The binder, a nanobody, covers a mostly helical surface of an archaeal nucleotidyltransferase domain-containing protein, where hydrophobic side chains lie among small polar and charged ones. Nothing here is measured: every structure and outcome comes from computational prediction.

Target: MNATRILKDLLQKDDSVQTAYLFGSVAKGRSGPLSDIDIAVLLKESLTPRERYEKRILLINEISSALRTDDVNLVIMNGSPLLLNYNIIRDGKLLESKNESRRVLFETSIMSRYLDRKFYEDMHVREGMKRIAERGIL

Starting nanobody: EVQLVESGGGLVQTGDSLRLSCAASGSISSLDTMAWFRQAPGKQRELVARVFGGMPPVYADFAKVRFTISRDTAKQTVYLQMSSLRPEDTAVYYCAVFNPRGEYWGQGTQVTVSS

Modelled complex:
């Protein structure tokens, strides 16, 4: 049975999982016998931090059991660092999307925030380098 | 404060082509997503295609071959060229804009594909 199909079925049945991605080496087609299965989930916003922690444990156990492997990493995207979420959205493969418009909003927010910060940071580095060059510093 | 107006919908026959247009008023950033969604009666609204800024478009699987999204940034307009239309494409088609503050929707345009 296809591991991706098993993952999609399992994630679809869990009402708390709004969006999910496969990422990392498996998503990029570089998997080997010892490769981790990297999964990212966006949980519904009504879950408390405690409920997110409990859900993460339950999902890891369910996925490990269904795929018969302990090599499962699961990221809760709610509250994760911007760079991590941006990389997952950019490179990951979609496994589940219960609400398409909310997913597009989430992805747009992450992309916009990340690229806006990167653009701002790049501008400040250029301004600093111009000042150094203008002062003639060796 | 973005207003969106769709146009170009109508009744067509299986195999026909149709071009939808969406004009935005108000401010749209180069870091916003413009998208087309569709909703058939009794079904959830589904993504057809989207474009974030000037990056390559992303399509739903059903749209990859037959539909093309394009964006004219100067006119703040997004288009959906639909070809080889099928009865299953019958839906209200919605234009949308997304940014970190929220989502903005047009009123929709009906596309009906007869046998």
């Amino acid at each position: 049975m296809n591991a991706t199909r098993i993952l999609k079925d399992l994630l679809q049945k869990d009402d708390s999982v709004q969006t999910a991605y496969l990422f990392g080496s498996v998503a990029k087609g570089r998997s080997g016998p010892l490769s981790d299965i990297d999964i990212a989930v966006l949980l519904k916003e009504s879950l408390t931090p405690r409920e997110r922690y409990e859900k993460r444990i339950l999902l890891i156990n369910e996925i490990s059991s269904a795929l018969r492997t302990d090599d499962v990493n699961l990221v809760i995207m709610n509250g994760s660092p911007l760079l991590l979420n941006y990389n997952i959205i950019r490179d990951g493969k979609l496994l589940e999307s219960k609400n398409e418009s909310r997913r597009v909003l989430f992805e747009t927010s992450i992309m916009s925030r990340y690229l806006d910060r990167k653009f701002y940071e790049d501008m400040h580095v250029r301004e600093g380098m111009k000042r150094i060059a203008e002062r003639g510093i060796l | 404060e973005v207003q969106l107006v769709e146009s170009g919908g109508g009744l067509v026959q299986t195999g026909d082509s149709l071009r939808l247009s969406c004009a935005a008023s108000g401010s749209i950033s180069s870091l916003d997503t413009m998208a087309w969604f569709r909703q058939a009666p009794g079904k959830q609204r589904e993504l057809v295609a989207r474009v974030f800024g000037g990056m390559p478009p992303v399509y739903a699987d059903f749209a990859k071959v037959r539909f093309t999204i394009s964006r004219d940034t100067a006119k703040q307009t997004v288009y959906l060229q639909m070809s080889s239309l099928r009865p299953e494409d019958t839906a209200v088609y919605y234009c949308a804009v997304f940014n970190p503050r929220g989502e903005y929707w047009g009123q929709g345009t009906q596309v009906t594909v007869s046998s």

Numbering runs sequentially along each chain, without an antibody scheme. At the start, the binder's Phe37, Leu47, Trp105 and Phe98 cover the target's Glu100 to Thr108 stretch, while its Phe52 and Leu31 lie further along, toward the target's Leu115. Binder Thr33 hydrogen-bonds to target Thr108, and binder Arg50 forms a salt bridge with target Glu107.

All substitutions are in the binder. Each mutant is compared with the template, the best design so far.

## Mutant 1

What does L31S do in CDR1?

Result: Predicted binding is improved, and this mutant becomes the template. Leu31 rests against the target's Ser112, Leu115 and Asp116, with a backbone hydrogen bond to Ser112, whereas serine only grazes Thr108 and Ser112. Binder Arg50 shifts from target Val104 to Met111, and binder Leu47 leaves target Glu100. These contacts do not readily explain the gain.

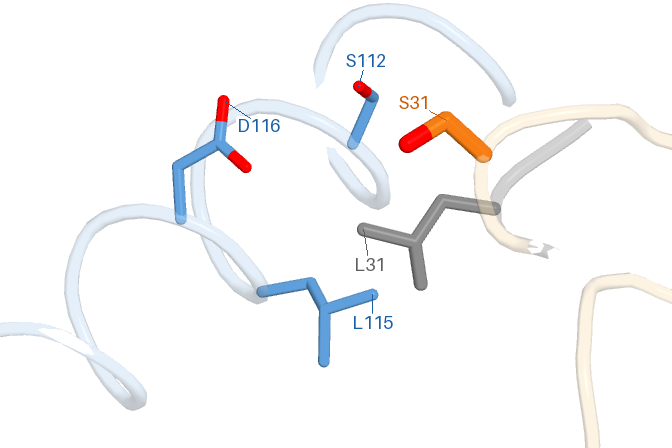
L31S beside target Ser112, Leu115 and Asp116, with the old side chain gray, the new one orange and the target's residues blue. Only one of the repeated predictions is pictured each time, with dashes for its possible hydrogen bonds; the discussion ignores those that don't recur across predictions.

## Mutant 2

How does S30E, next door in CDR1, compare?

Result: Predicted binding is unchanged, so the template stays. Ser30 only brushes the target's Leu115, and glutamate finds no lasting partner, suggesting a peripheral position.

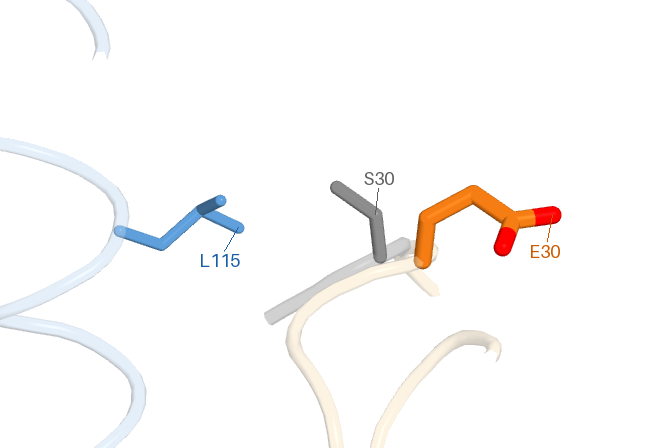
S30E near target Leu115.

## Mutant 3

What follows from F52L/N99M/G102N, spanning CDR2 and CDR3?

Result: The mutant underperforms badly in silico and cannot be placed reliably on the target. In the template, Phe52 lies against the target's Thr108, Met111, Ser112 and Leu115, while Asn99 and Gly102 make only glancing contact. Losing the ring is a plausible cause, though it is not isolated here.

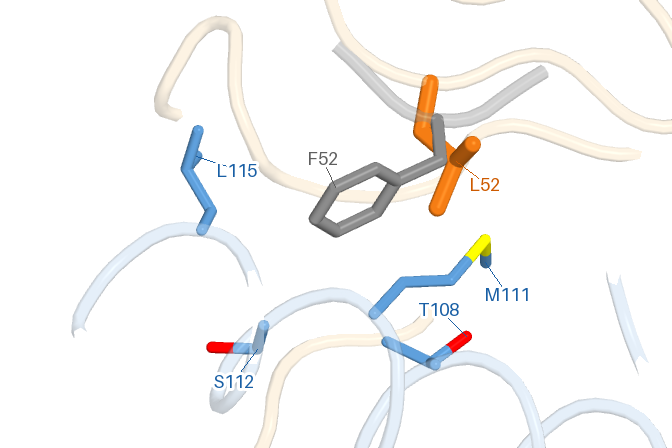
F52L overlaid on the template's pose, with target Thr108, Met111, Ser112 and Leu115.

## Mutant 4

What is the effect of F98T in CDR3?

Result: Predicted binding is sharply reduced, with no dependable binding mode. Phe98 spans the target's Ser101, Val104, Leu105 and Thr108. Small, polar threonine probably leaves this largely hydrophobic patch uncovered.

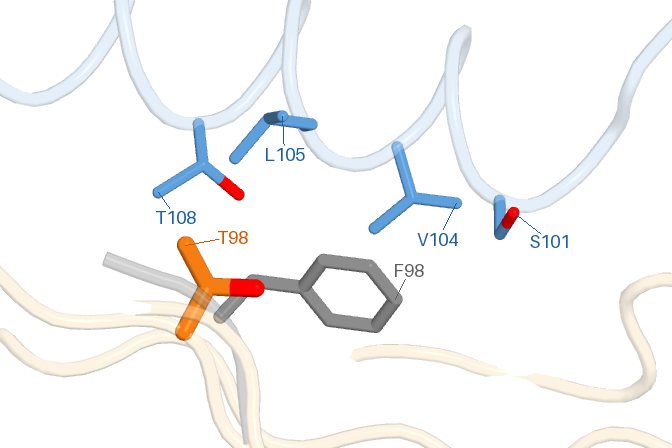
F98T superimposed on the template's pose, with target Ser101, Val104, Leu105 and Thr108.

## Mutant 5

How does S31R/R50P/E103S, with a substitution in each CDR, fare?

Result: It falls far below the template in silico, and its placement is uncertain. Ser31 and Glu103 have only marginal contacts, but Arg50 pairs with the target's Glu107 and leans on Met111. Proline cannot form that salt bridge and may distort the strand, although the other substitutions could contribute.

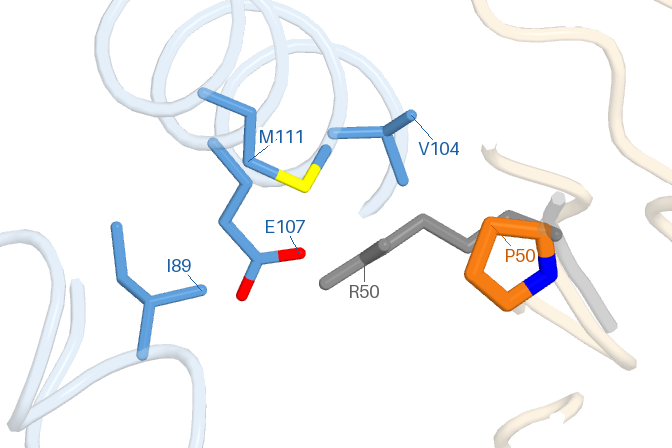
R50P laid onto the template's pose, with target Ile89, Val104, Glu107 and Met111.

## Mutant 6

What happens with S30N/R50I/F52S in CDR1 and CDR2?

Result: Predicted binding is greatly reduced, and no trustworthy complex emerges. Ser30 is peripheral, but isoleucine lacks the charge that pairs with target Glu107, and serine lacks the ring that covers target Met111 and Leu115. Either loss might be responsible.

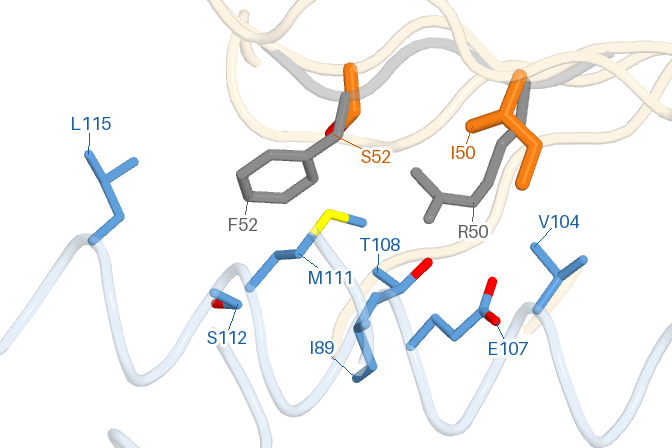
R50I/F52S overlaid on the template's pose, with target Ile89, Val104, Glu107, Thr108, Met111, Ser112 and Leu115.

## Mutant 7

How does F52W in CDR2 compare?

Result: The mutant underperforms by a wide margin in silico. Tryptophan keeps the target's Met111 and Leu115 but loses Thr108 and Ser112, and binder Arg50 loses Met111. The larger ring apparently cannot sit against the helix as phenylalanine does.

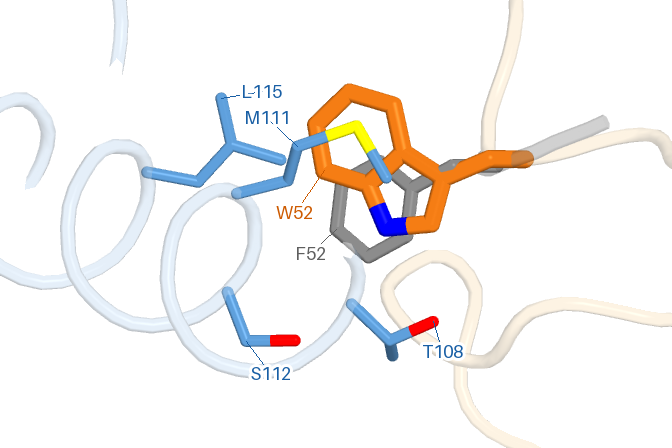
F52W against target Thr108, Met111, Ser112 and Leu115.

## Mutant 8

What does N99I do in CDR3?

Result: In silico, it performs on a par with the template, which is retained. Both side chains merely skim the target's Leu105 and Thr108, so the added hydrophobicity probably buries little surface.

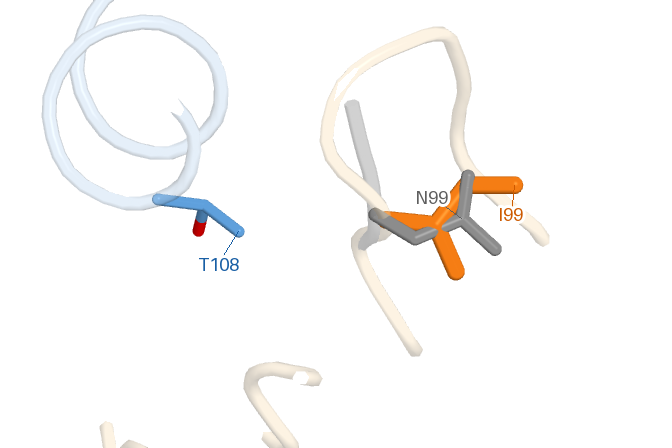
N99I near target Thr108.

## Mutant 9

What is the effect of S31K/P100R/G102N in CDR1 and CDR3?

Result: It outperforms the template in silico and replaces it. Ser31 and Pro100 make only light contact, whereas Lys31 and Arg100 both form salt bridges with the target's Asp116. Lys31 also lies along target Leu115, and Arg100 along target Ser109 and Arg113, despite the latter's like charge. Asn102, like glycine, just grazes target Leu105, and binder Arg50 loses target Met111. The new charge pairs probably explain the gain, but no substitution is tested alone.

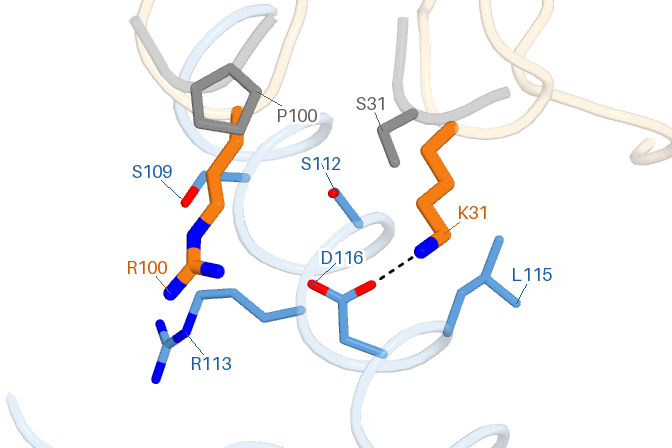
S31K/P100R with target Ser109, Ser112, Arg113, Leu115 and Asp116.

## Mutant 10

How does F52I/F98I/E103D, in CDR2 and CDR3, fare?

Result: Predicted binding is much reduced. Of the target residues the rings covered, Ile52 retains only Met111, and Ile98 only Val104 and Leu105. Asp103 stays marginal. New contacts from binder Met55 to target Leu115 and binder Arg100 to target Ser112 do not compensate. Branched side chains seem poor stand-ins for broad rings.

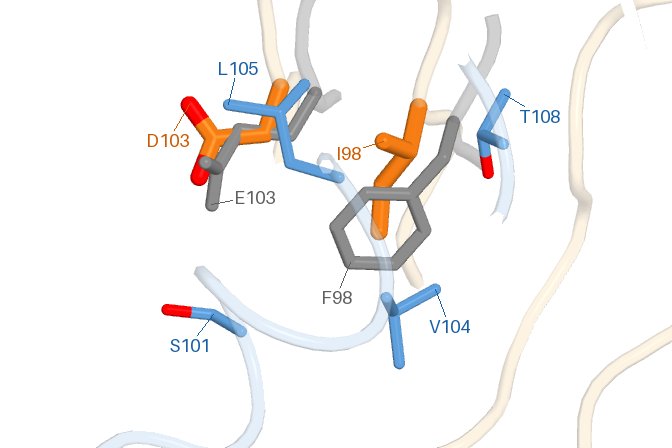
F98I/E103D with target Ser101, Val104, Leu105 and Thr108.

## Mutant 11

What follows from T33W/R50H/F98N, across the three CDRs?

Result: The mutant underperforms severely in silico and has no reliable placement. Tryptophan replaces the small hydrogen-bonding partner of target Thr108, histidine is shorter and mostly uncharged opposite target Glu107, and asparagine puts a polar group by target Val104 and Leu105. Their effects cannot be separated.

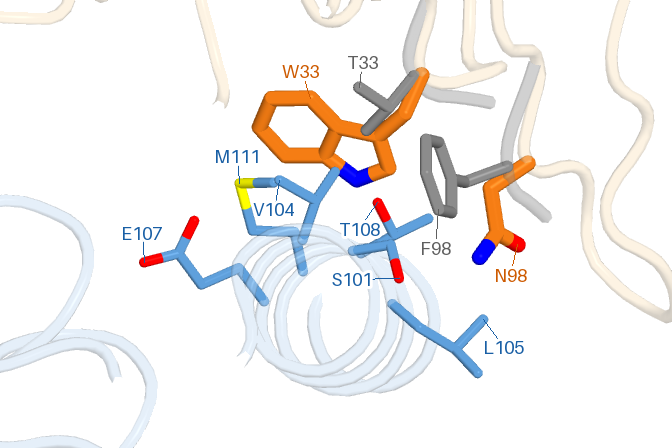
T33W/F98N laid onto the template's pose, with target Ser101, Val104, Leu105, Glu107, Thr108 and Met111.

## Mutant 12

What happens with K31E/T33S/N102I in CDR1 and CDR3?

Result: Predicted binding is strongly reduced. Glu31 still meets the target's Leu115 but loses the salt bridge to Asp116, which may now repel it. Ser33 preserves the hydrogen bond to target Thr108, and Ile102 has no stable contact. Elsewhere, binder Phe37, Leu47 and Phe52 lose their links to target Val104, Glu100 and Ser112, respectively. Charge reversal is the likeliest cause, though it is not isolated.

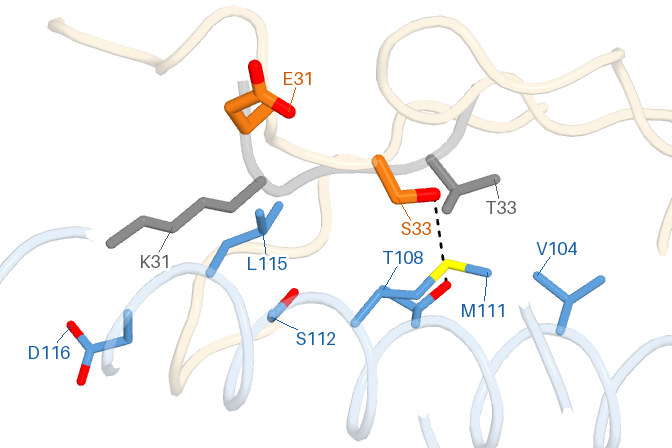
K31E/T33S with target Val104, Thr108, Met111, Ser112, Leu115 and Asp116.

## Mutant 13

How does T33E/F98L/R101A, in CDR1 and CDR3, compare?

Result: It trails the template by far in silico, without a credible binding mode. Arg101 only brushes the target's Leu105, so suspicion falls on the other two: glutamate brings a charge to the snug contact with target Thr108, and leucine offers less surface than Phe98.

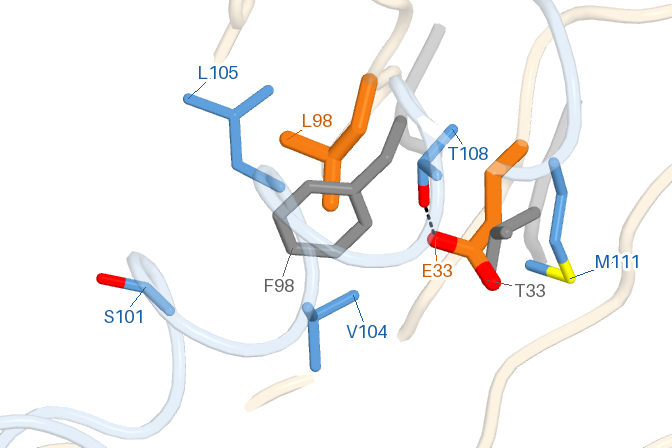
T33E/F98L superimposed on the template's pose, with target Ser101, Val104, Leu105, Thr108 and Met111.

## Mutant 14

What does K31I/R100P/N102G do in CDR1 and CDR3?

Result: Predicted binding is reduced. Ile31 keeps the target's Leu115, Pro100 only grazes Ser112, and Gly102 remains marginal. Both salt bridges to target Asp116 disappear, which probably outweighs new contacts from binder Arg50 to target Met111 and binder Met55 to target Tyr86.

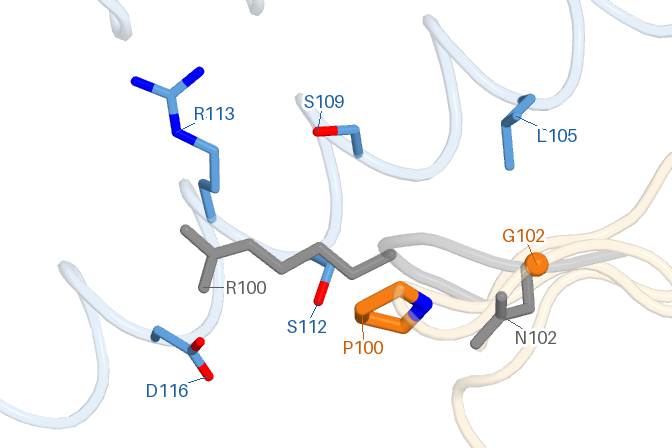
R100P/N102G with target Leu105, Ser109, Ser112, Arg113 and Asp116.

## Mutant 15

What is the effect of K31G/F52W/N102G, across the three CDRs?

Result: The mutant underperforms heavily in silico. Gly31 gives up the salt bridge to target Asp116, Trp52 holds only target Met111, and position 102 stays peripheral. Binder Arg100 gains target Ser112, but binder Leu47 loses its backbone hydrogen bond to target Glu100. Since F52W alone is costly in mutant 7, it probably contributes here.

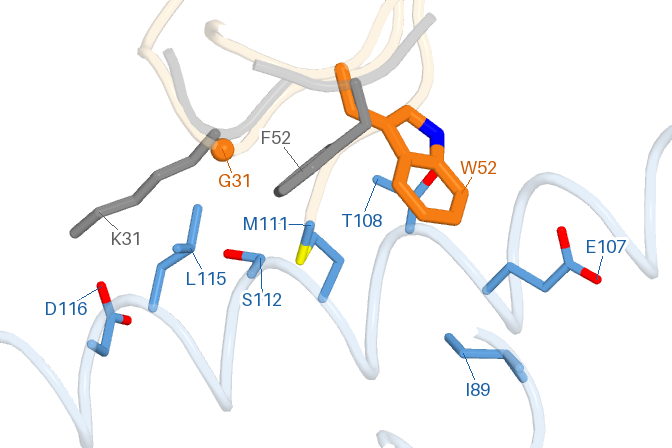
K31G/F52W with target Ile89, Glu107, Thr108, Met111, Ser112, Leu115 and Asp116.

## Mutant 16

How does F52W/F98Y/N102P, in CDR2 and CDR3, fare?

Result: Predicted binding is steeply reduced, and the complex cannot be modelled with confidence. Besides enlarging the ring at 52, the mutant adds a hydroxyl to the ring covering target Val104 and Leu105, and proline may constrain CDR3. With F52W present, tyrosine's own effect remains unknown.

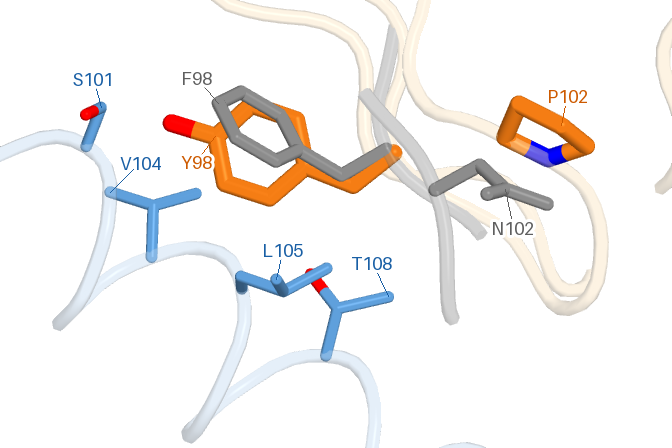
F98Y/N102P overlaid on the template's pose, with target Ser101, Val104, Leu105 and Thr108.

## What the target wants

The best design is mutant 9, carrying L31K/P100R/G102N relative to the start. It far outperforms the starting nanobody in silico, and its interface is predicted with confidence.

Final nanobody: EVQLVESGGGLVQTGDSLRLSCAASGSISSKDTMAWFRQAPGKQRELVARVFGGMPPVYADFAKVRFTISRDTAKQTVYLQMSSLRPEDTAVYYCAVFNRRNEYWGQGTQVTVSS

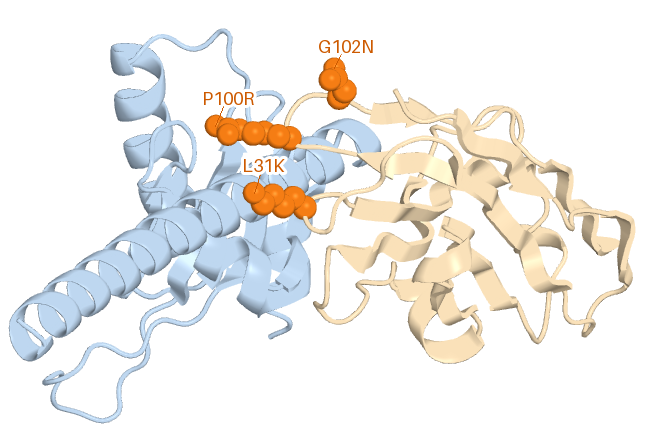
The whole final complex, with the target pale blue, the binder pale orange and side chains that differ from the start as orange spheres.

The predictions favor phenylalanine at binder positions 98 and 52, covering the target helix from Ser101 to Leu115. They also favor Lys31 and Arg100 together, facing target Asp116. Arg50, paired with target Glu107, and a small hydroxyl side chain at 33, bonded to target Thr108, appear worth keeping, although both are altered only in combinations. Framework residues Phe37, Leu47 and Trp105 cover the target's Glu100 to Val104 end but are untested. Binder positions 30 and 99 tolerate the single substitutions tried, without gain.

The predictions argue against shrinking Phe98 or enlarging Phe52. Less directly, they disfavor replacing Phe52 with a smaller residue, removing the positive charge at 50, or placing an acid at 31 near the target's Asp116.